# Mutating a minibinder against a bacterial restriction endonuclease

The target is a bacterial restriction endonuclease, possibly just one domain of it.

Target sequence: MNGTQSQFAASIRDCRATLAQHLAEAIKELHWKDFETLVDLVFRAAGWIRVSVLGQHAKGLDLELVEPIMGDRYVVQVKSCAGLSDVLSTAEQFSRHEYRRVFFVVHTPDTSITNATKIPKHVELVPPERLADLAANAGLTGWIEDKVS

Starting binder: SDADDDLERQISEYAERQQALLAENERLRARGDTDSPEFRAVVYELMRVSRRLIELELELSRR

Backbone model:
């Protein structure tokens, strides 16, 4: 790699990675209502349009989203705690024939998720570390900082 | 407060507009009309309204 050409880019990449690590820790400390709000905001800021709230529970939220150009449908399922059986249940509930992707957002995944090697291909796991990357890309870093202060 | 009431009213108005635009987006797409200036205008406005709605919701959350 040409050091003069890539040094600025490498420095930015390192700072973004460090920021993402701090954001992930902050996300783990959010009050539950703020966690749900962050997830809703992250996906809407990325350009998906929320069509409906499919379900809302004391510790769970299901959103249906549409991408307005192609019309692809997505689900975001938000759980406080979950294991692999919950992920598999969700994959069956929201068919790959109807939904392009199911985002399984979990605040506290158990070890059956973290050790899993077989996740249905239309399901994408979104633990706090992944959510932090999404939040940074969505411009929500300041919002998170305010909520944990 | 009056300022919070104004924000909540704006949010409600933008949400209604977003729903109308989403319905129009779906209608045009179902018709196969995705290469038209009409479709592009609806998508543009839908994204503009959706971004504005997020901004208003963030403003309310800071109060």

Every structure and binding effect described here is computed, so however plausible, none of it has been measured.

## Leucine 46 to glutamate

Mutating the binder's leucine 46 to glutamate places the variant below the starting design in predicted binding. Leu46, on the second helix, rests against target Ile49. With glutamate, the complex cannot be modelled reliably, so there are no new contacts to compare. A charge beside a hydrophobic patch is a plausible cause, and the starting sequence remains the working design.

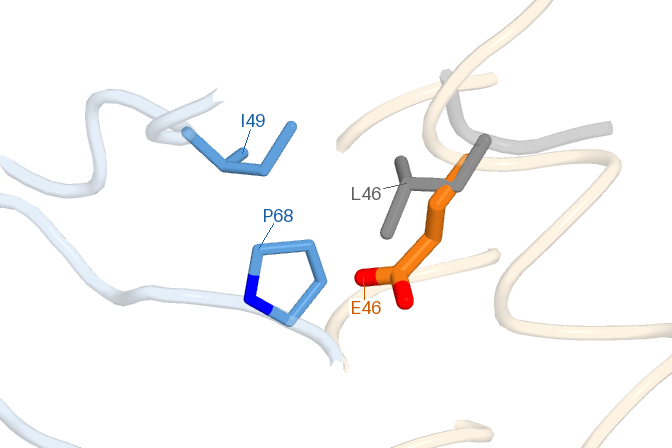
Leucine 46 to glutamate near target Ile49 and Pro68, with the old side chain gray, the new one orange and target residues blue. Throughout, dashed lines are the polar contacts of just the one model drawn; the text goes by what most predictions agree on, which may be fewer bonds.

## Serine 50 to asparagine

With serine 50 changed to asparagine, predicted association is strongly favored over the working design. Ser50, on the second helix, only grazes target Ile49. Asparagine reaches farther, settling against Ile49 and hydrogen bonding to the backbone of target Arg44. The extra length probably lets its amide reach a polar partner that serine misses. Asn50 is carried forward.

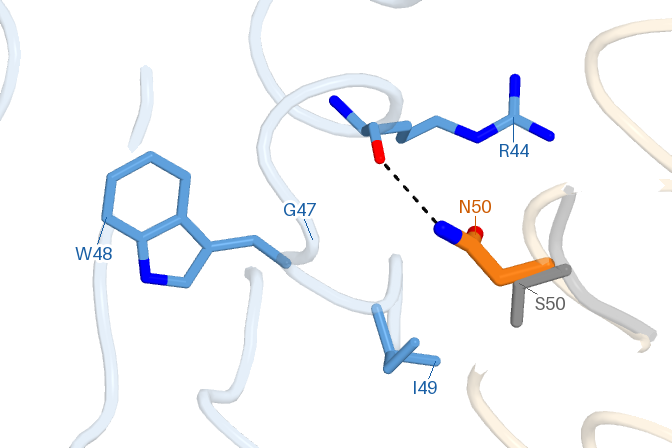
Serine 50 to asparagine, with target Arg44, Gly47, Trp48 and Ile49.

## Glutamate 57 to valine

In the glutamate 57 to valine variant, predicted recognition of the target is poorer. Glu57 forms a salt bridge with target Arg44, although it also lies near the like charge of target Asp40. Valine gives up both interactions for a hydrophobic contact with target Leu41, and several other contacts shift. The salt bridge appears to be worth the nearby repulsion, and Glu57 stays.

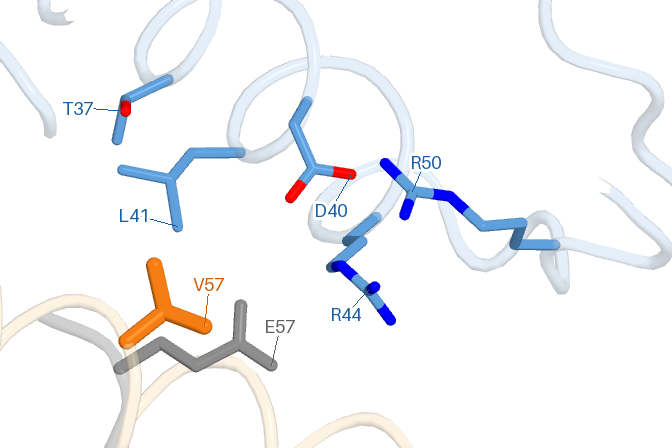
Glutamate 57 to valine, with target Asp40, Leu41 and Arg44.

## Leucine 22 to alanine

Modelled binding with leucine 22 changed to alanine is level with the working design. Leu22, on the first helix, leans on target Val51, whereas alanine only brushes Val51 and Ile49. That hydrophobic contact seems to contribute little. With nothing gained, the mutation is not kept.

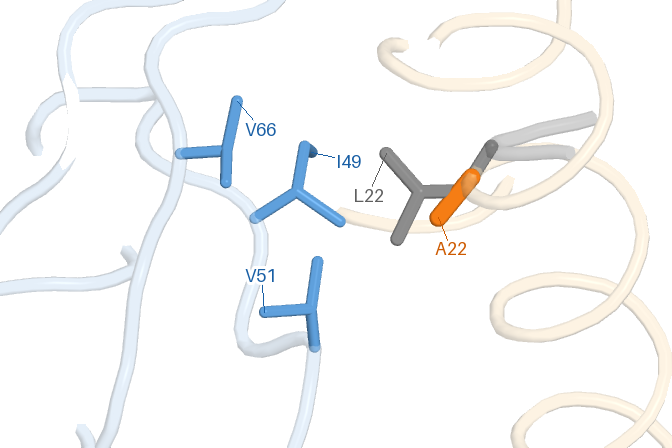
Leucine 22 to alanine, with target Ile49, Val51 and Val66.

## Leucine 22 to tyrosine, arginine 29 to lysine

For the binder carrying leucine 22 to tyrosine and arginine 29 to lysine, predicted association is disfavored. Tyr22 keeps target Val51 and also reaches Val66. Lys29 preserves arginine's hydrogen bond to the target's Pro68 backbone but loses its contacts with Met70 and Gly71. Binder Asn25 and Met47 also slip off Pro68, suggesting a poorer fit around this loop. Either mutation could be responsible, and both are dropped.

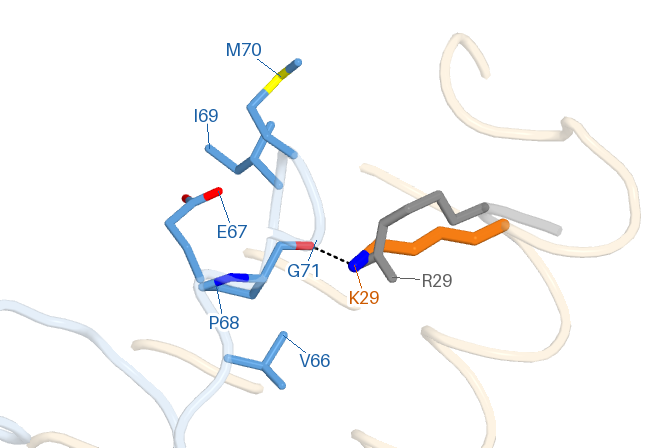
Arginine 29 to lysine, with target Pro68, Met70 and Gly71.

## Leucine 22 to serine, arginine 62 to isoleucine

With leucine 22 to serine and arginine 62 to isoleucine, predicted recognition is intact. Serine, like alanine, makes only slight contact with target Ile49 and Val51. Near the binder's C-terminus, Arg62 skims target Asp146, and isoleucine is similarly loose beside Trp143, Asp146 and Lys147. Neither position seems to bear much load at this stage, and the working design stands.

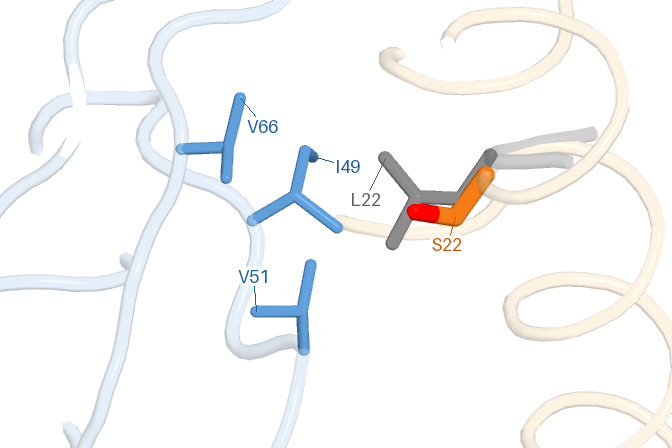
Leucine 22 to serine, with target Ile49, Val51 and Val66.

## Methionine 47 to glutamate

The prediction for methionine 47 to glutamate puts it even with the working design. Met47, on the second helix, lies against target Pro68 and Ile69. Glutamate finds no lasting partner, and binder Leu46 loses its contact with target Ile49. Methionine apparently adds little here, though glutamate offers no advantage and is not kept.

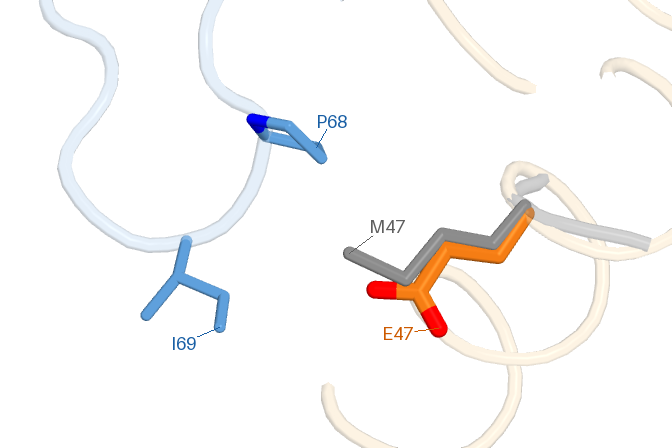
Methionine 47 to glutamate, with target Pro68 and Ile69.

## Methionine 47 to tyrosine

Changing methionine 47 to tyrosine gives a predicted association that is favored over the working design. Where methionine touches target Pro68 and Ile69, tyrosine spans Ile49 and Pro68. Binder Val43 gains contact with Pro68 and binder Gln19 bonds to the target's Val51 backbone, while Leu46 comes off Ile49. A broad, rigid ring probably covers this hydrophobic surface better than a flexible chain does. Tyr47 joins the working design.

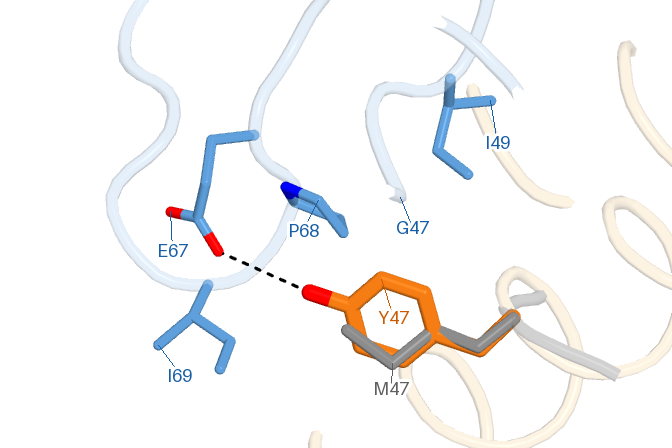
Methionine 47 to tyrosine, with target Ile49, Glu67, Pro68 and Ile69.

## Isoleucine 54 to valine, leucine 58 to alanine

In the variant with isoleucine 54 to valine and leucine 58 to alanine, predicted recognition is better. Val54 keeps isoleucine's contacts with target Arg44 and Ala45. Leu58 presses on target Trp143, whereas Ala58 touches Leu41 and hydrogen bonds to Trp143 through its own backbone. Binder Arg62 now lies against Trp143 and forms a salt bridge with Asp146, although the Gln19 bond disappears.

Smaller side chains may let this end of the second helix sit closer to the target. The two mutations cannot be credited separately, and both are carried forward.

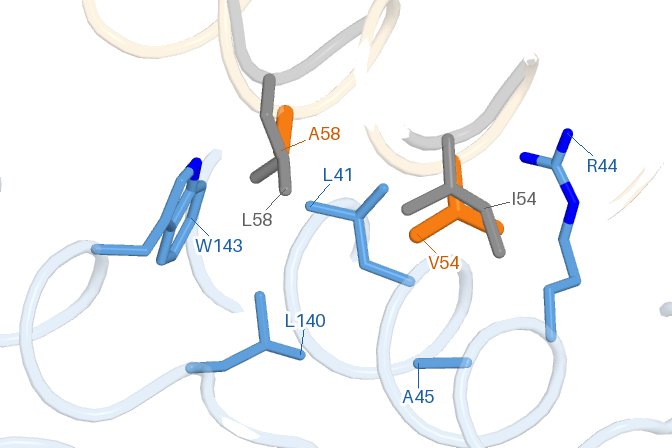
Isoleucine 54 to valine and leucine 58 to alanine, with target Leu41, Arg44, Ala45 and Trp143.

## Tyrosine 47 to glycine, alanine 58 to valine

Combining tyrosine 47 to glycine with alanine 58 to valine drops predicted binding below the working design. Glycine forfeits the ring's contacts with target Ile49 and Pro68, along with a hydrogen bond that Tyr47 now makes to Glu67. Val58 still touches target Leu41 but loses the backbone bond to Trp143, and binder Arg62 leaves that ring too. Both sites give something up, so the blame cannot be divided. Neither mutation is kept.

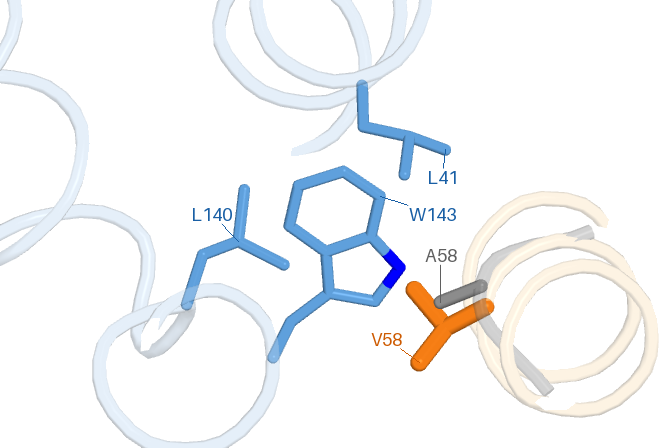
Alanine 58 to valine, with target Leu41, Leu140 and Trp143.

## Asparagine 25 to leucine, alanine 58 to leucine

For the binder with asparagine 25 to leucine and alanine 58 to leucine, association is predicted to be less favorable. Leu25, on the first helix, still touches target Pro68 but cannot make asparagine's hydrogen bond to its backbone. Leu58 contacts target Leu41, Leu140 and Trp143, yet lacks alanine's backbone bond to Trp143. Binder Arg29 also shifts off Met70 and Gly71. The added hydrophobic contact apparently does not repay these losses, and the pair is dropped.

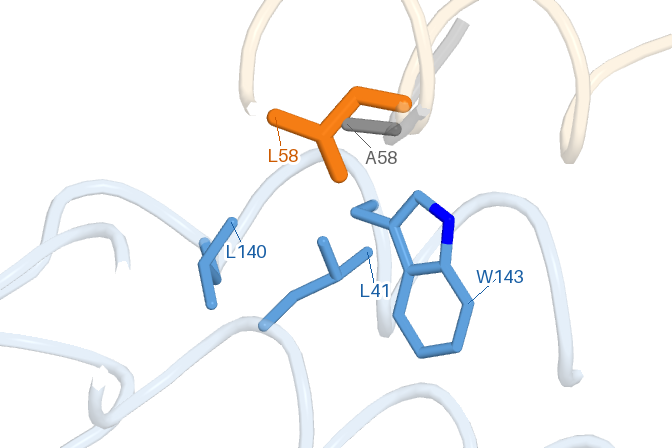
Alanine 58 to leucine, with target Leu41, Leu140 and Trp143.

## Leucine 46 to tyrosine

In the leucine 46 to tyrosine variant, predicted recognition is far poorer. By now Leu46 only grazes target Ile49 and Pro68. Tyrosine engages both and hydrogen bonds to the target's Gly47 backbone, but the first helix suffers: Leu22 leaves Val51, Asn25 loses its close fit against Pro68, and Arg29 loses its bond to the Pro68 backbone. The ring seems to make room for itself by displacing the binder. Leu46 stays.

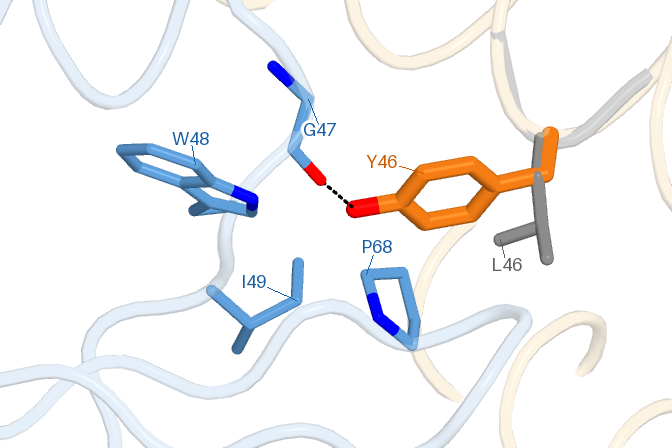
Leucine 46 to tyrosine near target Gly47, Ile49 and Pro68, with the old binder laid onto the new pose.

## Serine 61 to phenylalanine

Computed binding for serine 61 to phenylalanine matches the working design. Ser61, late in the second helix, hydrogen bonds to target Trp143. Phenylalanine exchanges that bond for contact with target Thr37 and retains the bond from its own backbone to Lys147, while binder Tyr47 comes off Ile49. The trade looks even, and serine stays.

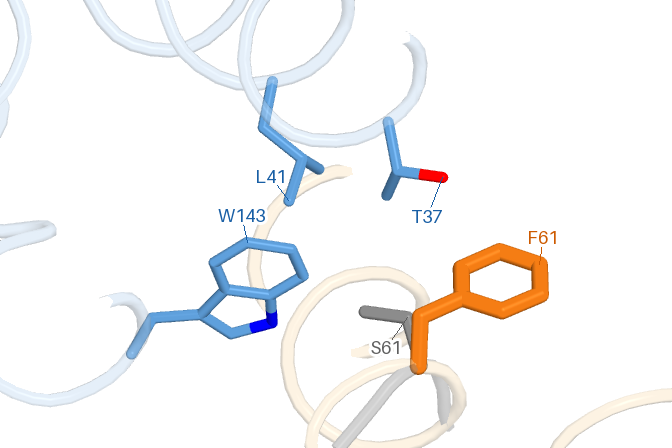
Serine 61 to phenylalanine, with target Thr37, Leu41 and Trp143.

## Arginine 62 to lysine

With arginine 62 changed to lysine, predicted association is on par with the working design. Both residues lie against target Trp143 and form a salt bridge with Asp146, so either long, positive side chain seems to serve. Elsewhere, binder Ala58 loses its bond to Trp143 and Gln19 regains its bond to the target's Val51 backbone. Arg62 is retained.

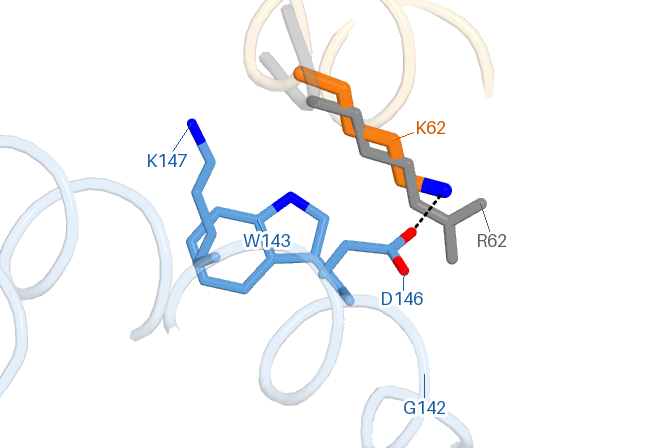
Arginine 62 to lysine, with target Trp143, Asp146 and Lys147.

## Arginine 29 to tyrosine, glutamate 57 to alanine

With arginine 29 to tyrosine and glutamate 57 to alanine, predicted recognition is much poorer. No dependable binding geometry emerges, so only the old contacts offer clues. Arg29 holds the target's loop at Pro68, Met70 and Gly71, and Glu57 pairs with target Arg44. Removing polar anchors from both helices may be too much, though their shares are unknown. Neither mutation is kept.

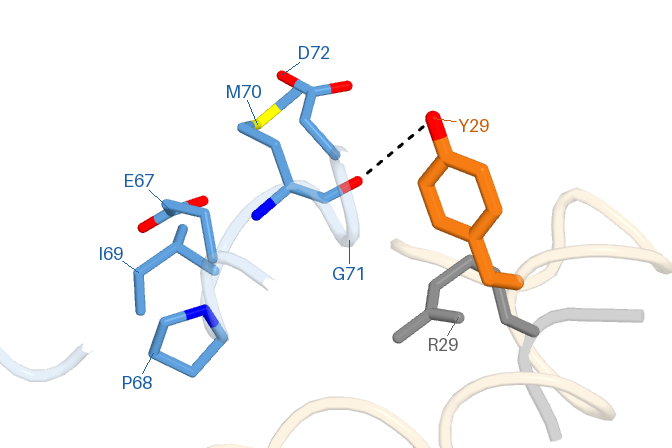
Arginine 29 to tyrosine, with target Pro68, Met70 and Gly71.

## Arginine 63 to aspartate

Arginine 63 to aspartate comes out level with the working design in predicted binding. Reversing the charge beside target Lys147 might seem useful, but both side chains make only glancing contact with it. The binder's terminal residue is probably too exposed for its charge to matter, and arginine stays.

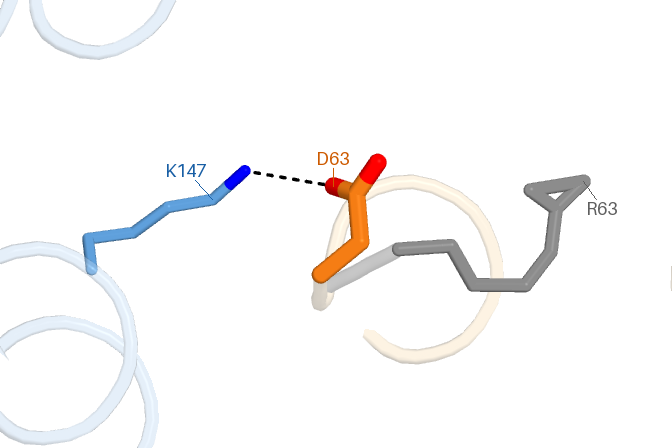
Arginine 63 to aspartate, with target Lys147.

## Alanine 58 to glycine

For the binder carrying alanine 58 to glycine, predicted association is about the same. Glycine loses contact with target Leu41 but keeps the backbone bond to Trp143, and binder Arg62 gains a bond to the target's Gly142 backbone. This fits the idea that close approach matters more here than side-chain contact. Ala58 remains.

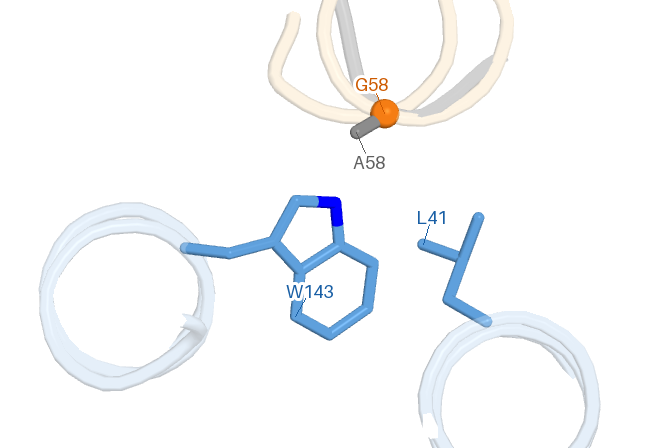
Alanine 58 to glycine, with target Leu41 and Trp143.

## Serine 61 to methionine

In the serine 61 to methionine variant, predicted recognition is unchanged. Like phenylalanine, methionine swaps the hydrogen bond to target Trp143 for contact with Thr37 and preserves the backbone bond to Lys147. Binder Tyr47 again leaves Ile49. Position 61 appears to have room for bulk without rewarding it, and the mutation is not kept.

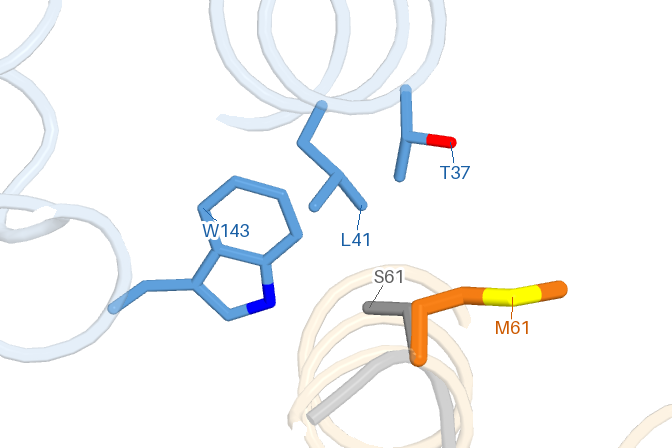
Serine 61 to methionine, with target Thr37, Leu41 and Trp143.

## What this target wants from a binder

The best design overall carries methionine 47 to tyrosine, serine 50 to asparagine, isoleucine 54 to valine and leucine 58 to alanine. It is predicted to bind far better than the starting design, with a confidently modelled interface.

Final binder: SDADDDLERQISEYAERQQALLAENERLRARGDTDSPEFRAVVYELYRVNRRLVELEAELSRR

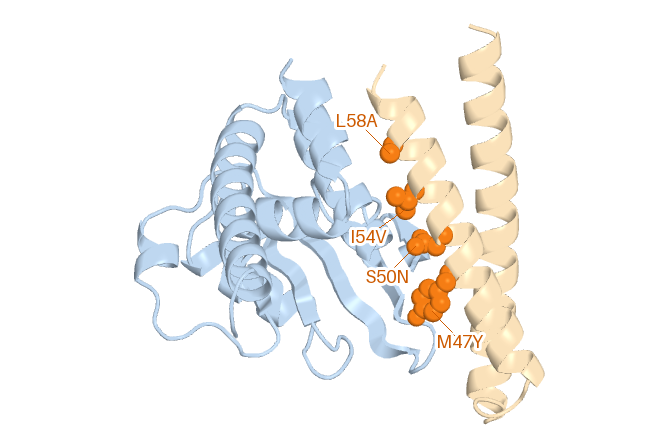
The whole final complex, with the target pale blue, the binder pale orange and side chains that differ from the start as orange spheres.

At the center of the interface, the predictions favor a binder with asparagine at 50, reaching the target's Arg44 backbone, and tyrosine at 47, covering Ile49 and Pro68. Farther along that helix, they favor glutamate at 57 to pair with target Arg44, and valine at 54 together with a very small residue at 58, whose backbone can approach Trp143. On the first helix, they support keeping Asn25 and Arg29 against the target's Pro68 loop, although those residues were only changed alongside others.

Binder positions 61 and 63 look permissive, 62 accepts lysine for arginine, and 22 tolerates small residues. The predictions argue against glutamate or tyrosine at 46, against removing the charge at 57 and, less directly, against bulk at 58. Above all, they disfavor gaining local contact at the cost of the hydrogen bonds and salt bridges that appear to hold both helices in place.